A phenylalanine on one of the target's helices lies at the heart of this binding site, with other hydrophobic side chains beside it and a run of basic residues nearby. The target is a putative PIN family toxin from a toxin-antitoxin system of Cytophagales, and the binder is a 116-residue nanobody.

Target sequence: MNHVHKFVFDTNTLLSAVISPDGKSITAQAYQKALANGVLLASEETFAELVDVLFRRKFDKYLSDETRFGFLSSFRKAALWIQIENPVFDCRDSKDNKFLSLAIAAKANFIITGDEDLLVLHPYQQIPILNARQFCELDI

Starting nanobody: QLQLVESGGGLVQAGGSMRLSCAASGSIGGRYMGWHRQAPGKQRELVAAIMGGSTLYDDSVKGRFTISRDNTKNTVYLQMNSLKVEDTAVYYCARQRDSDDGGNYWGQGTQVTVSS

Structure prediction before any mutation:
Amino acid sequence: MNHVHKFVFDTNTLLSAVISPDGKSITAQAYQKALANGVLLASEETFAELVDVLFRRKFDKYLSDETRFGFLSSFRKAALWIQIENPVFDCRDSKDNKFLSLAIAAKANFIITGDEDLLVLHPYQQIPILNARQFCELDI
Amino acid sequence: QLQLVESGGGLVQAGGSMRLSCAASGSIGGRYMGWHRQAPGKQRELVAAIMGGSTLYDDSVKGRFTISRDNTKNTVYLQMNSLKVEDTAVYYCARQRDSDDGGNYWGQGTQVTVSS
């Protein structure tokens, strides 16, 4: 059995990957690299945020209803689902603590985000926090 | 402020059917509407969603549950067939807020209890 890495992607990185016009954006490449090398992680809290953001009216110009639901269906099926027993609160933007909590609970190998409030915490309890370009350039 | 009121819950024997309704105090349009459920000791989870002509179902209910919408009555329905004890939960209707800040309007919930 080959190694299976575990990845936390924040909501904006997932959204950016989905709205990529030809699937060639750096966030789309990061998403595909993660799927090729392991599994994305989800909790009820991170998935709830993904649903909330993905269906906002401002993205109607970029995403059909069918693409939105298709992505959610694929993500839900592919993700490894984690119950959060002991949340953490180390991010200065409290909305981002759910990603840290998920990463700790699952012993994630990487957190992928463009959010400076998360990036500033790298490495978080020895878990690398990388942006999509850094992740794509990394040998794993 | 939009109000959502769920109805139709109750006690049902396993294998039975039940229809939940969610009446909104204002227009629901073609925007996102969802049914969520929360079993004792578990986190609330998405069961089914509808937006425009597209639907999504959790794998555990696919083929058994059907979400539908009647925009003239501002009402969303969840038809639940072949009910299992595992479907026991409080069921909540959700409607996405129209703001960039996100979030949902939530109903008060309706209890569904499936007995064996």

All structures and binding outcomes described here are computed, not measured. Numbering is sequential along each chain and follows no antibody scheme.

The central phenylalanine is F69. Together with V51, F55 and L72 of the target, it forms a patch covered by the binder's CDR1 and CDR2, while CDR3 runs along the target's R56, R57 and K58. Each mutant is made from the best design so far and compared with it.

## Mutant 1: R97Q

The binder's R97, in CDR3, has no lasting contact with the target. With R97Q introduced, the predicted affinity rises, and the substitution is carried forward.

The glutamine only grazes target R57, but its neighbours shift. Binder D101 gains a salt bridge to target R56 and binder D100 a backbone hydrogen bond to target K58, while hydrogen bonds to target D52 are lost. Removing a positive charge probably helps the loop settle against this basic stretch.

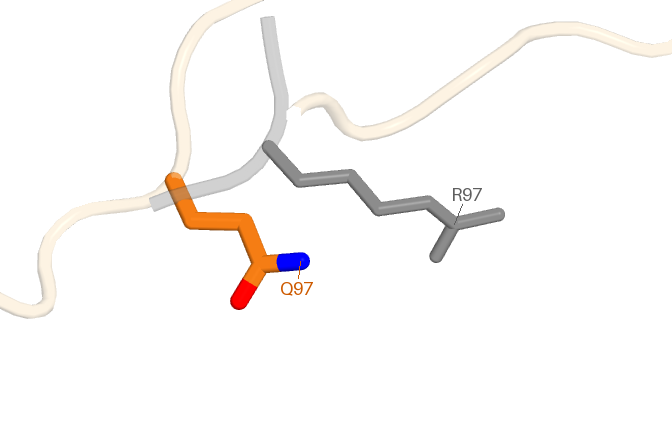
The R97Q site, with the old side chain in gray and the new in orange; target residues, blue in the close-ups, are too distant to appear here. The close-ups each come from a single predicted structure, whose polar contacts are dashed; the text counts only contacts that most of the models share.

## Mutant 2: G102Q

G102, also in the binder's CDR3, lies just within reach of target R56. G102Q takes predicted binding far below that of the best design so far, and the glycine stays.

The mutant cannot be placed reliably on the target, so contacts offer no explanation. The loop may rely on glycine's small size or backbone freedom.

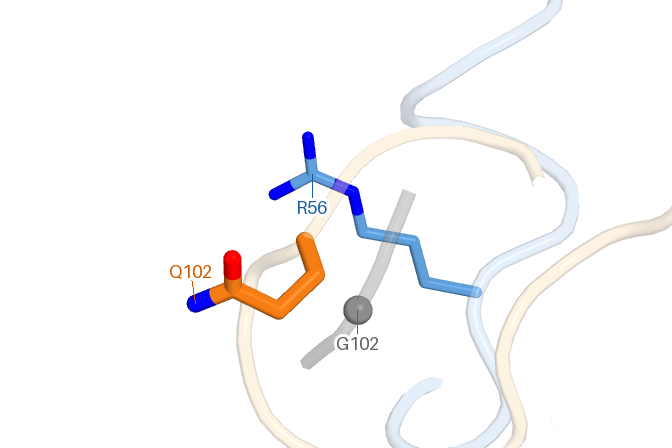
G102Q beside target R56, with the mutant laid onto its parent's pose.

## Mutant 3: D100K

Binder D100 forms backbone-to-backbone hydrogen bonds with target R57 and K58 and rests against the latter. After D100K, the modelled affinity is greatly reduced, and the substitution is dropped.

No dependable bound structure emerges. A likely cause is repulsion between the new lysine and the target's basic residues.

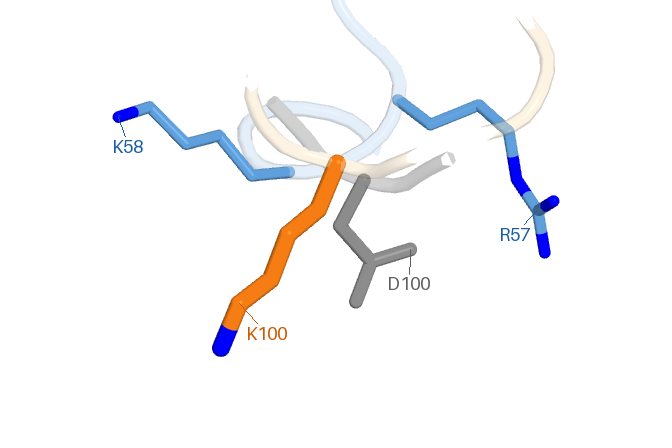
D100K with target R57 and K58.

## Mutant 4: L56Y

In the binder's CDR2, L56 lies against target F69 and L72. The substitution is L56Y, and computed affinity improves greatly, making this the best design so far.

The tyrosine keeps both contacts and also reaches target S73, while binder S54 now meets target D65. A broad aromatic ring probably covers this helix face better than leucine does.

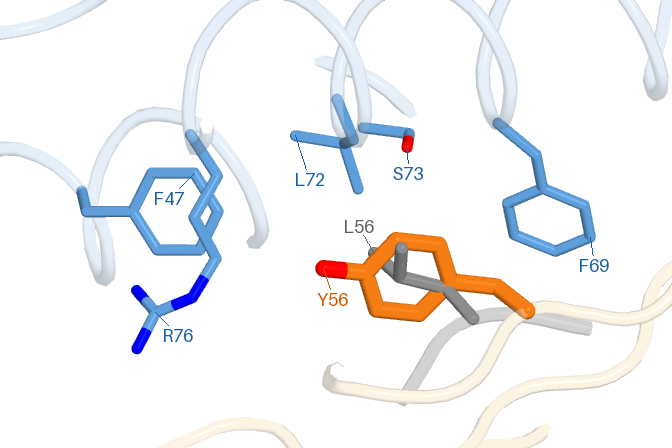
L56Y among target F47, F69, L72, S73 and R76.

## Mutant 5: D100P

Proline replaces binder D100, whose backbone pairs with those of target R57 and K58. With D100P introduced, the predicted affinity holds about steady, and the aspartate is retained.

In the model, proline preserves the backbone pairing and the contact with K58. This suggests that the position works mainly through its main chain and can spare its negative charge.

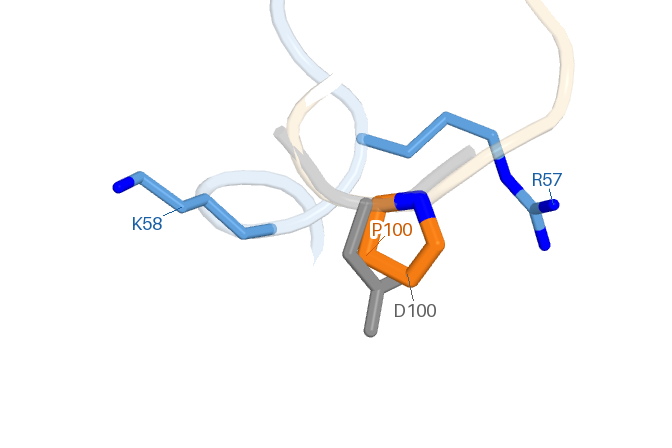
D100P next to target R57 and K58.

## Mutant 6: Y32L/A49V/D101L

Binder Y32 touches target F55 and F69, binder A49 also touches F69, and binder D101 forms salt bridges with target R56 and K58. Y32L/A49V/D101L sends predicted binding sharply down, and none of the three is kept.

The mutant's position on the target is uncertain. The lost ring, the added bulk beside F69 and the missing salt bridges could each contribute, but this mutant cannot separate them.

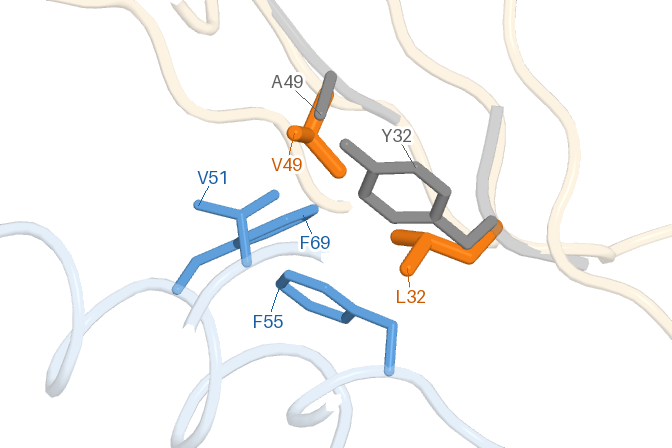
Y32L and A49V with target V51, F55 and F69, the mutant laid onto its parent's pose.

## Mutant 7: R31G/S54N/T55R

The binder's R31, in CDR1, makes a salt bridge with target D60 and leans on target R57. In CDR2, S54 meets target D65 and F69, and binder T55 skims F69. Expected affinity after R31G/S54N/T55R is much reduced, so the mutant is set aside.

The prediction yields no convincing complex. Losing the salt bridge is a plausible cause, although either CDR2 substitution may share the blame.

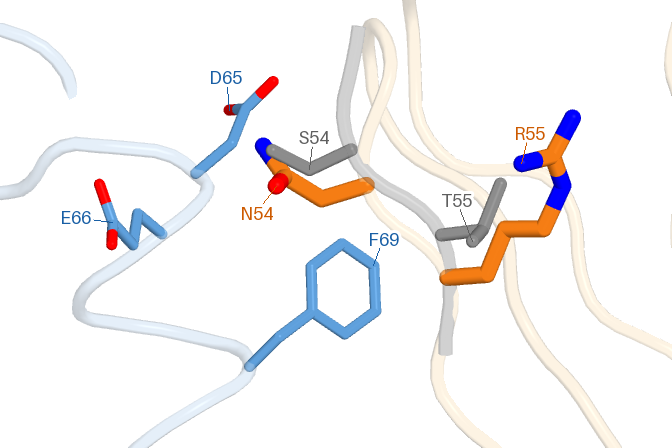
S54N and T55R near target D65, E66 and F69.

## Mutant 8: D100N

Binder D100, lying along target R57 and K58, is exchanged for its neutral counterpart. With D100N, predicted affinity is roughly maintained, and the best design so far is unchanged.

Asparagine keeps the backbone pairing and adds a hydrogen bond to the K58 backbone, to no evident benefit. Since two neutral residues are tolerated, the lysine result more likely reflects added positive charge than loss of the acid, though it was obtained before L56Y was present.

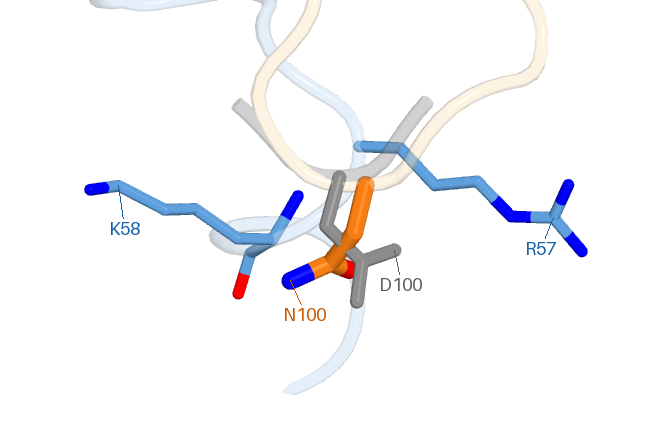
D100N alongside target R57 and K58.

## Mutant 9: A49Y/S54V/G102Q

Binder A49 and S54 both contact target F69, with S54 also meeting target D65, and binder G102 brushes target R56. With A49Y/S54V/G102Q introduced, the computed affinity falls steeply, and all three are discarded.

There is no trustworthy pose to inspect. G102Q alone was very costly in an earlier design and may be sufficient here, so little can be concluded about the other two.

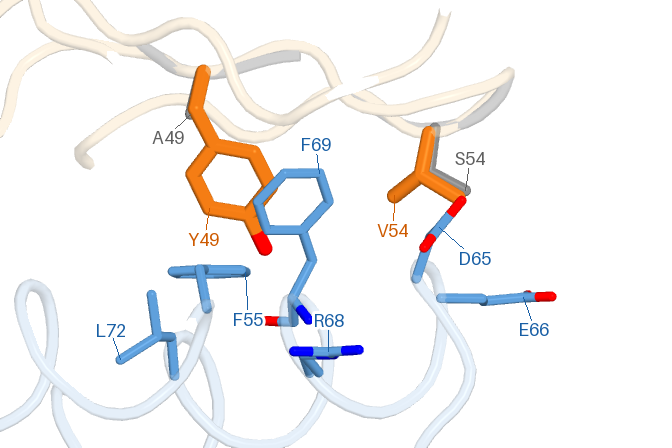
S54V and A49Y amid target F55, D65, E66, R68, F69 and L72, the mutant laid onto its parent's pose.

## Mutant 10: G102Y

Tyrosine replaces binder G102, at the fringe of target R56. G102Y lowers predicted binding relative to the best design so far and is not adopted.

The ring makes only glancing contact with R56, and binder D100 loses its backbone hydrogen bonds to target R57 and K58. Taken with the glutamine result, this suggests that a large side chain here disturbs the shape of CDR3 while adding little.

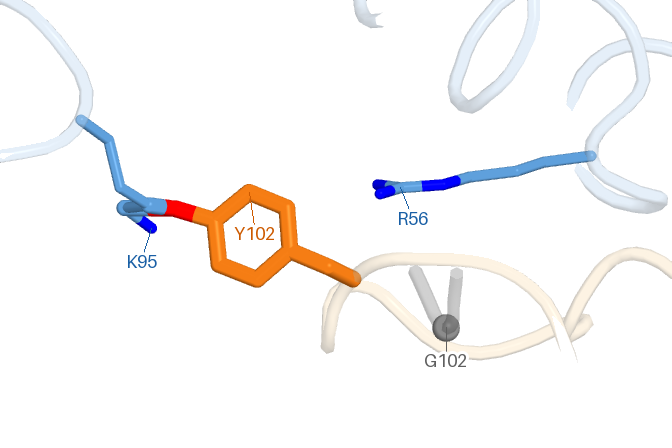
G102Y with target R56 and K95, the parent laid onto the mutant's pose.

## Mutant 11: R31Q

Binder R31 pairs with target D60 while lying against the like-charged target R57. After R31Q, the modelled affinity is greatly reduced, and the arginine stays.

The mutant has no well-defined place on the target. The salt bridge apparently outweighs any repulsion from R57, and its loss could also account for mutant 7.

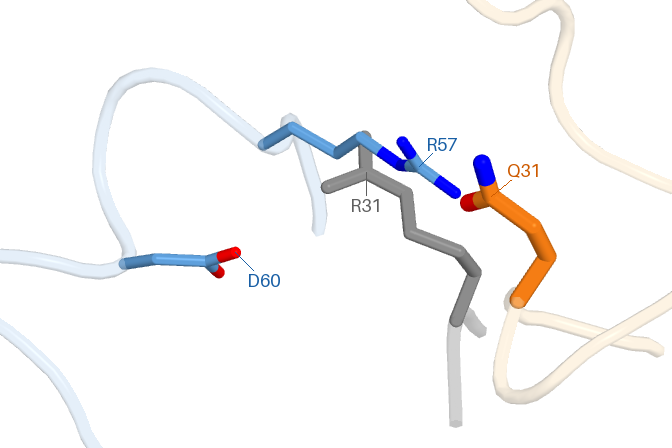
R31Q with target R57 and D60.

## Mutant 12: Q96F

Q96, in the binder's CDR3, sits against target F55 and R56. The substitution is Q96F, and predicted affinity worsens severely, so it is left behind.

The bound arrangement is too uncertain to read. Although F55 offers an aromatic partner, a rigid ring may be too bulky for this spot, and it cannot form the hydrogen bonds that an amide can.

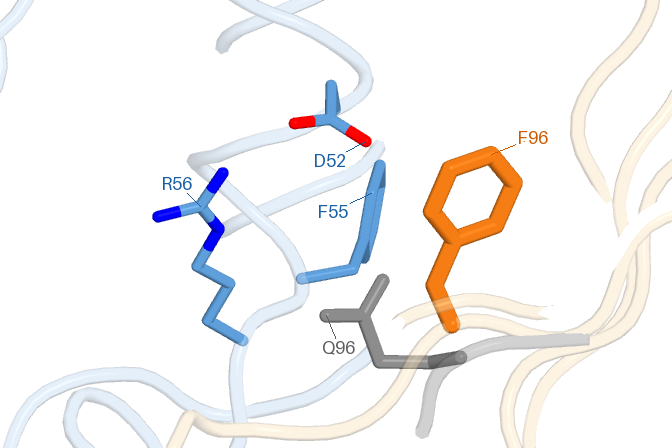
Q96F near target D52, F55 and R56, the mutant laid onto its parent's pose.

## Mutant 13: D101W

Binder D101 forms salt bridges with target R56 and K58, and its backbone hydrogen-bonds to R56. With D101W introduced, the expected affinity falls a long way, and the aspartate remains.

Tryptophan hardly reaches R56. The neighbouring binder D100 picks up a salt bridge to K58 but loses its backbone pairing with the target. The acid at 101 therefore seems to anchor the loop, which would also fit the result for mutant 6.

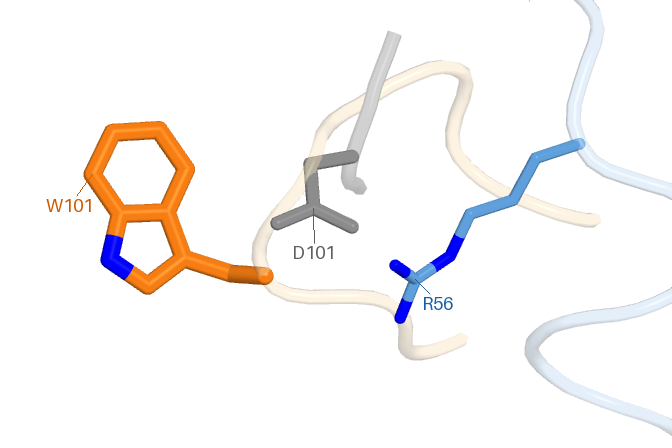
D101W beside target R56, the parent laid onto the mutant's pose.

## Mutant 14: R31S

A small polar residue replaces binder R31, which contacts target R57 and D60. R31S puts predicted binding far below that of the best design so far and is rejected.

No reliable complex is obtained. Glycine, glutamine and serine all lack arginine's charge and reach, consistent with a need for the salt bridge to D60.

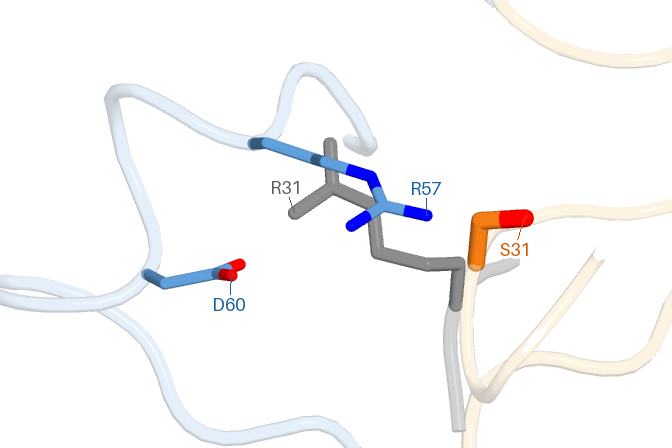
R31S near target R57 and D60.

## Mutant 15: Y32F/Q96N/N104F

Binder Y32 rests on target F55 and F69, binder Q96 meets target F55 and R56, and binder N104, in CDR3, just reaches target D52. Predicted affinity after Y32F/Q96N/N104F is improved, and all three are carried forward.

On the binder, F32 keeps its aromatic partners and adds target V51, N96 hydrogen-bonds to the backbone of target D52, and F104 covers both V51 and D52. The binder's framework E45 also gains a salt bridge to target R76, although a few other contacts are lost. Fuller burial of the hydrophobic patch may explain the gain, but no single substitution can be credited.

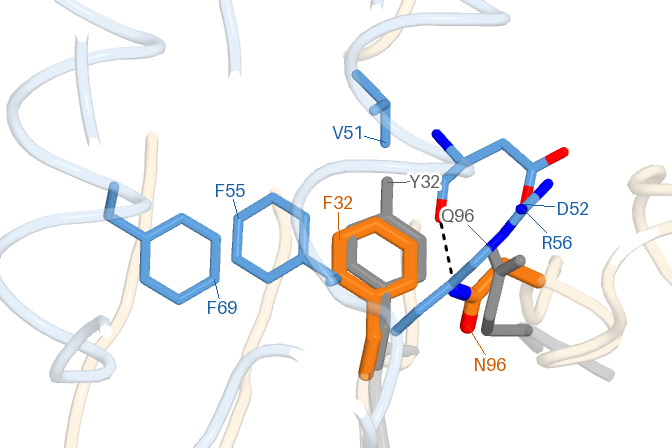
Q96N and Y32F with target V51, D52, F55, R56 and F69, the parent laid onto the mutant's pose.

## Mutant 16: F32V/S99Q/G102Q

Binder F32 contacts target V51, F55 and F69. The backbone of binder S99 hydrogen-bonds to target R56, and binder G102 lightly brushes target D52, R56 and K95. With F32V/S99Q/G102Q, computed affinity worsens greatly, and the mutant is not kept.

The model settles on no credible binding mode. Valine may leave the hydrophobic patch underfilled, but G102Q is again present and could explain the loss by itself.

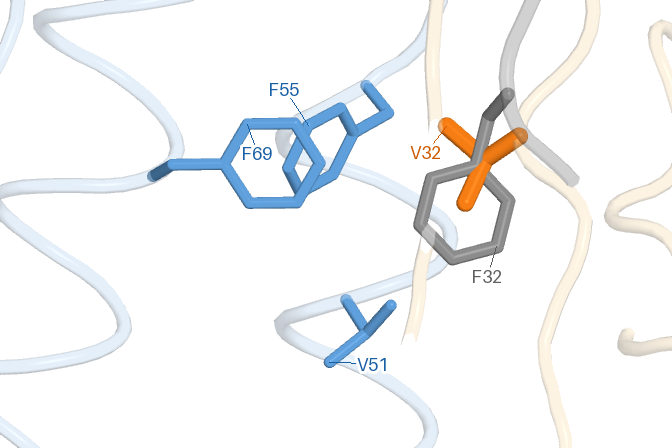
F32V with target V51, F55 and F69.

## What the target wants from a binder

The best design overall is mutant 15, which differs from the start by Y32F/L56Y/Q96N/R97Q/N104F. It is predicted to bind far better than the starting nanobody, and its interface is modelled with confidence.

Final sequence: QLQLVESGGGLVQAGGSMRLSCAASGSIGGRFMGWHRQAPGKQRELVAAIMGGSTYYDDSVKGRFTISRDNTKNTVYLQMNSLKVEDTAVYYCARNQDSDDGGFYWGQGTQVTVSS

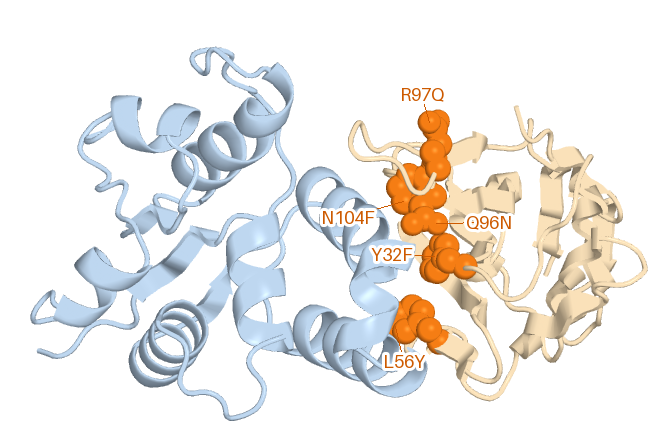
The whole final complex, with the target in pale blue, the binder in pale orange and the side chains that differ from the start as orange spheres.

The predictions favor aromatic cover for the patch around target F69. The clearest case is tyrosine at binder position 56, lying across target F69, L72 and S73. Phenylalanines at binder positions 32 and 104, with a small amide at 96 reaching the backbone of target D52, are supported only as a set.

Around that patch, the predictions favor complementary charges: arginine at binder position 31 for target D60, and a CDR3 that faces the target's basic stretch with neutral glutamine at 97 and aspartate at 101. The evidence for that aspartate comes from an earlier design, since in the final model its backbone bonds to target K95 and binder D100 supplies the salt bridge to target K58. Where tested, position 100 accepts proline or asparagine about as well as aspartate.

The binder changes to avoid, by these predictions, are a positive charge at 100, a bulky ring at 96, a large side chain in place of G102, and loss of the charged residues at 31 and 101.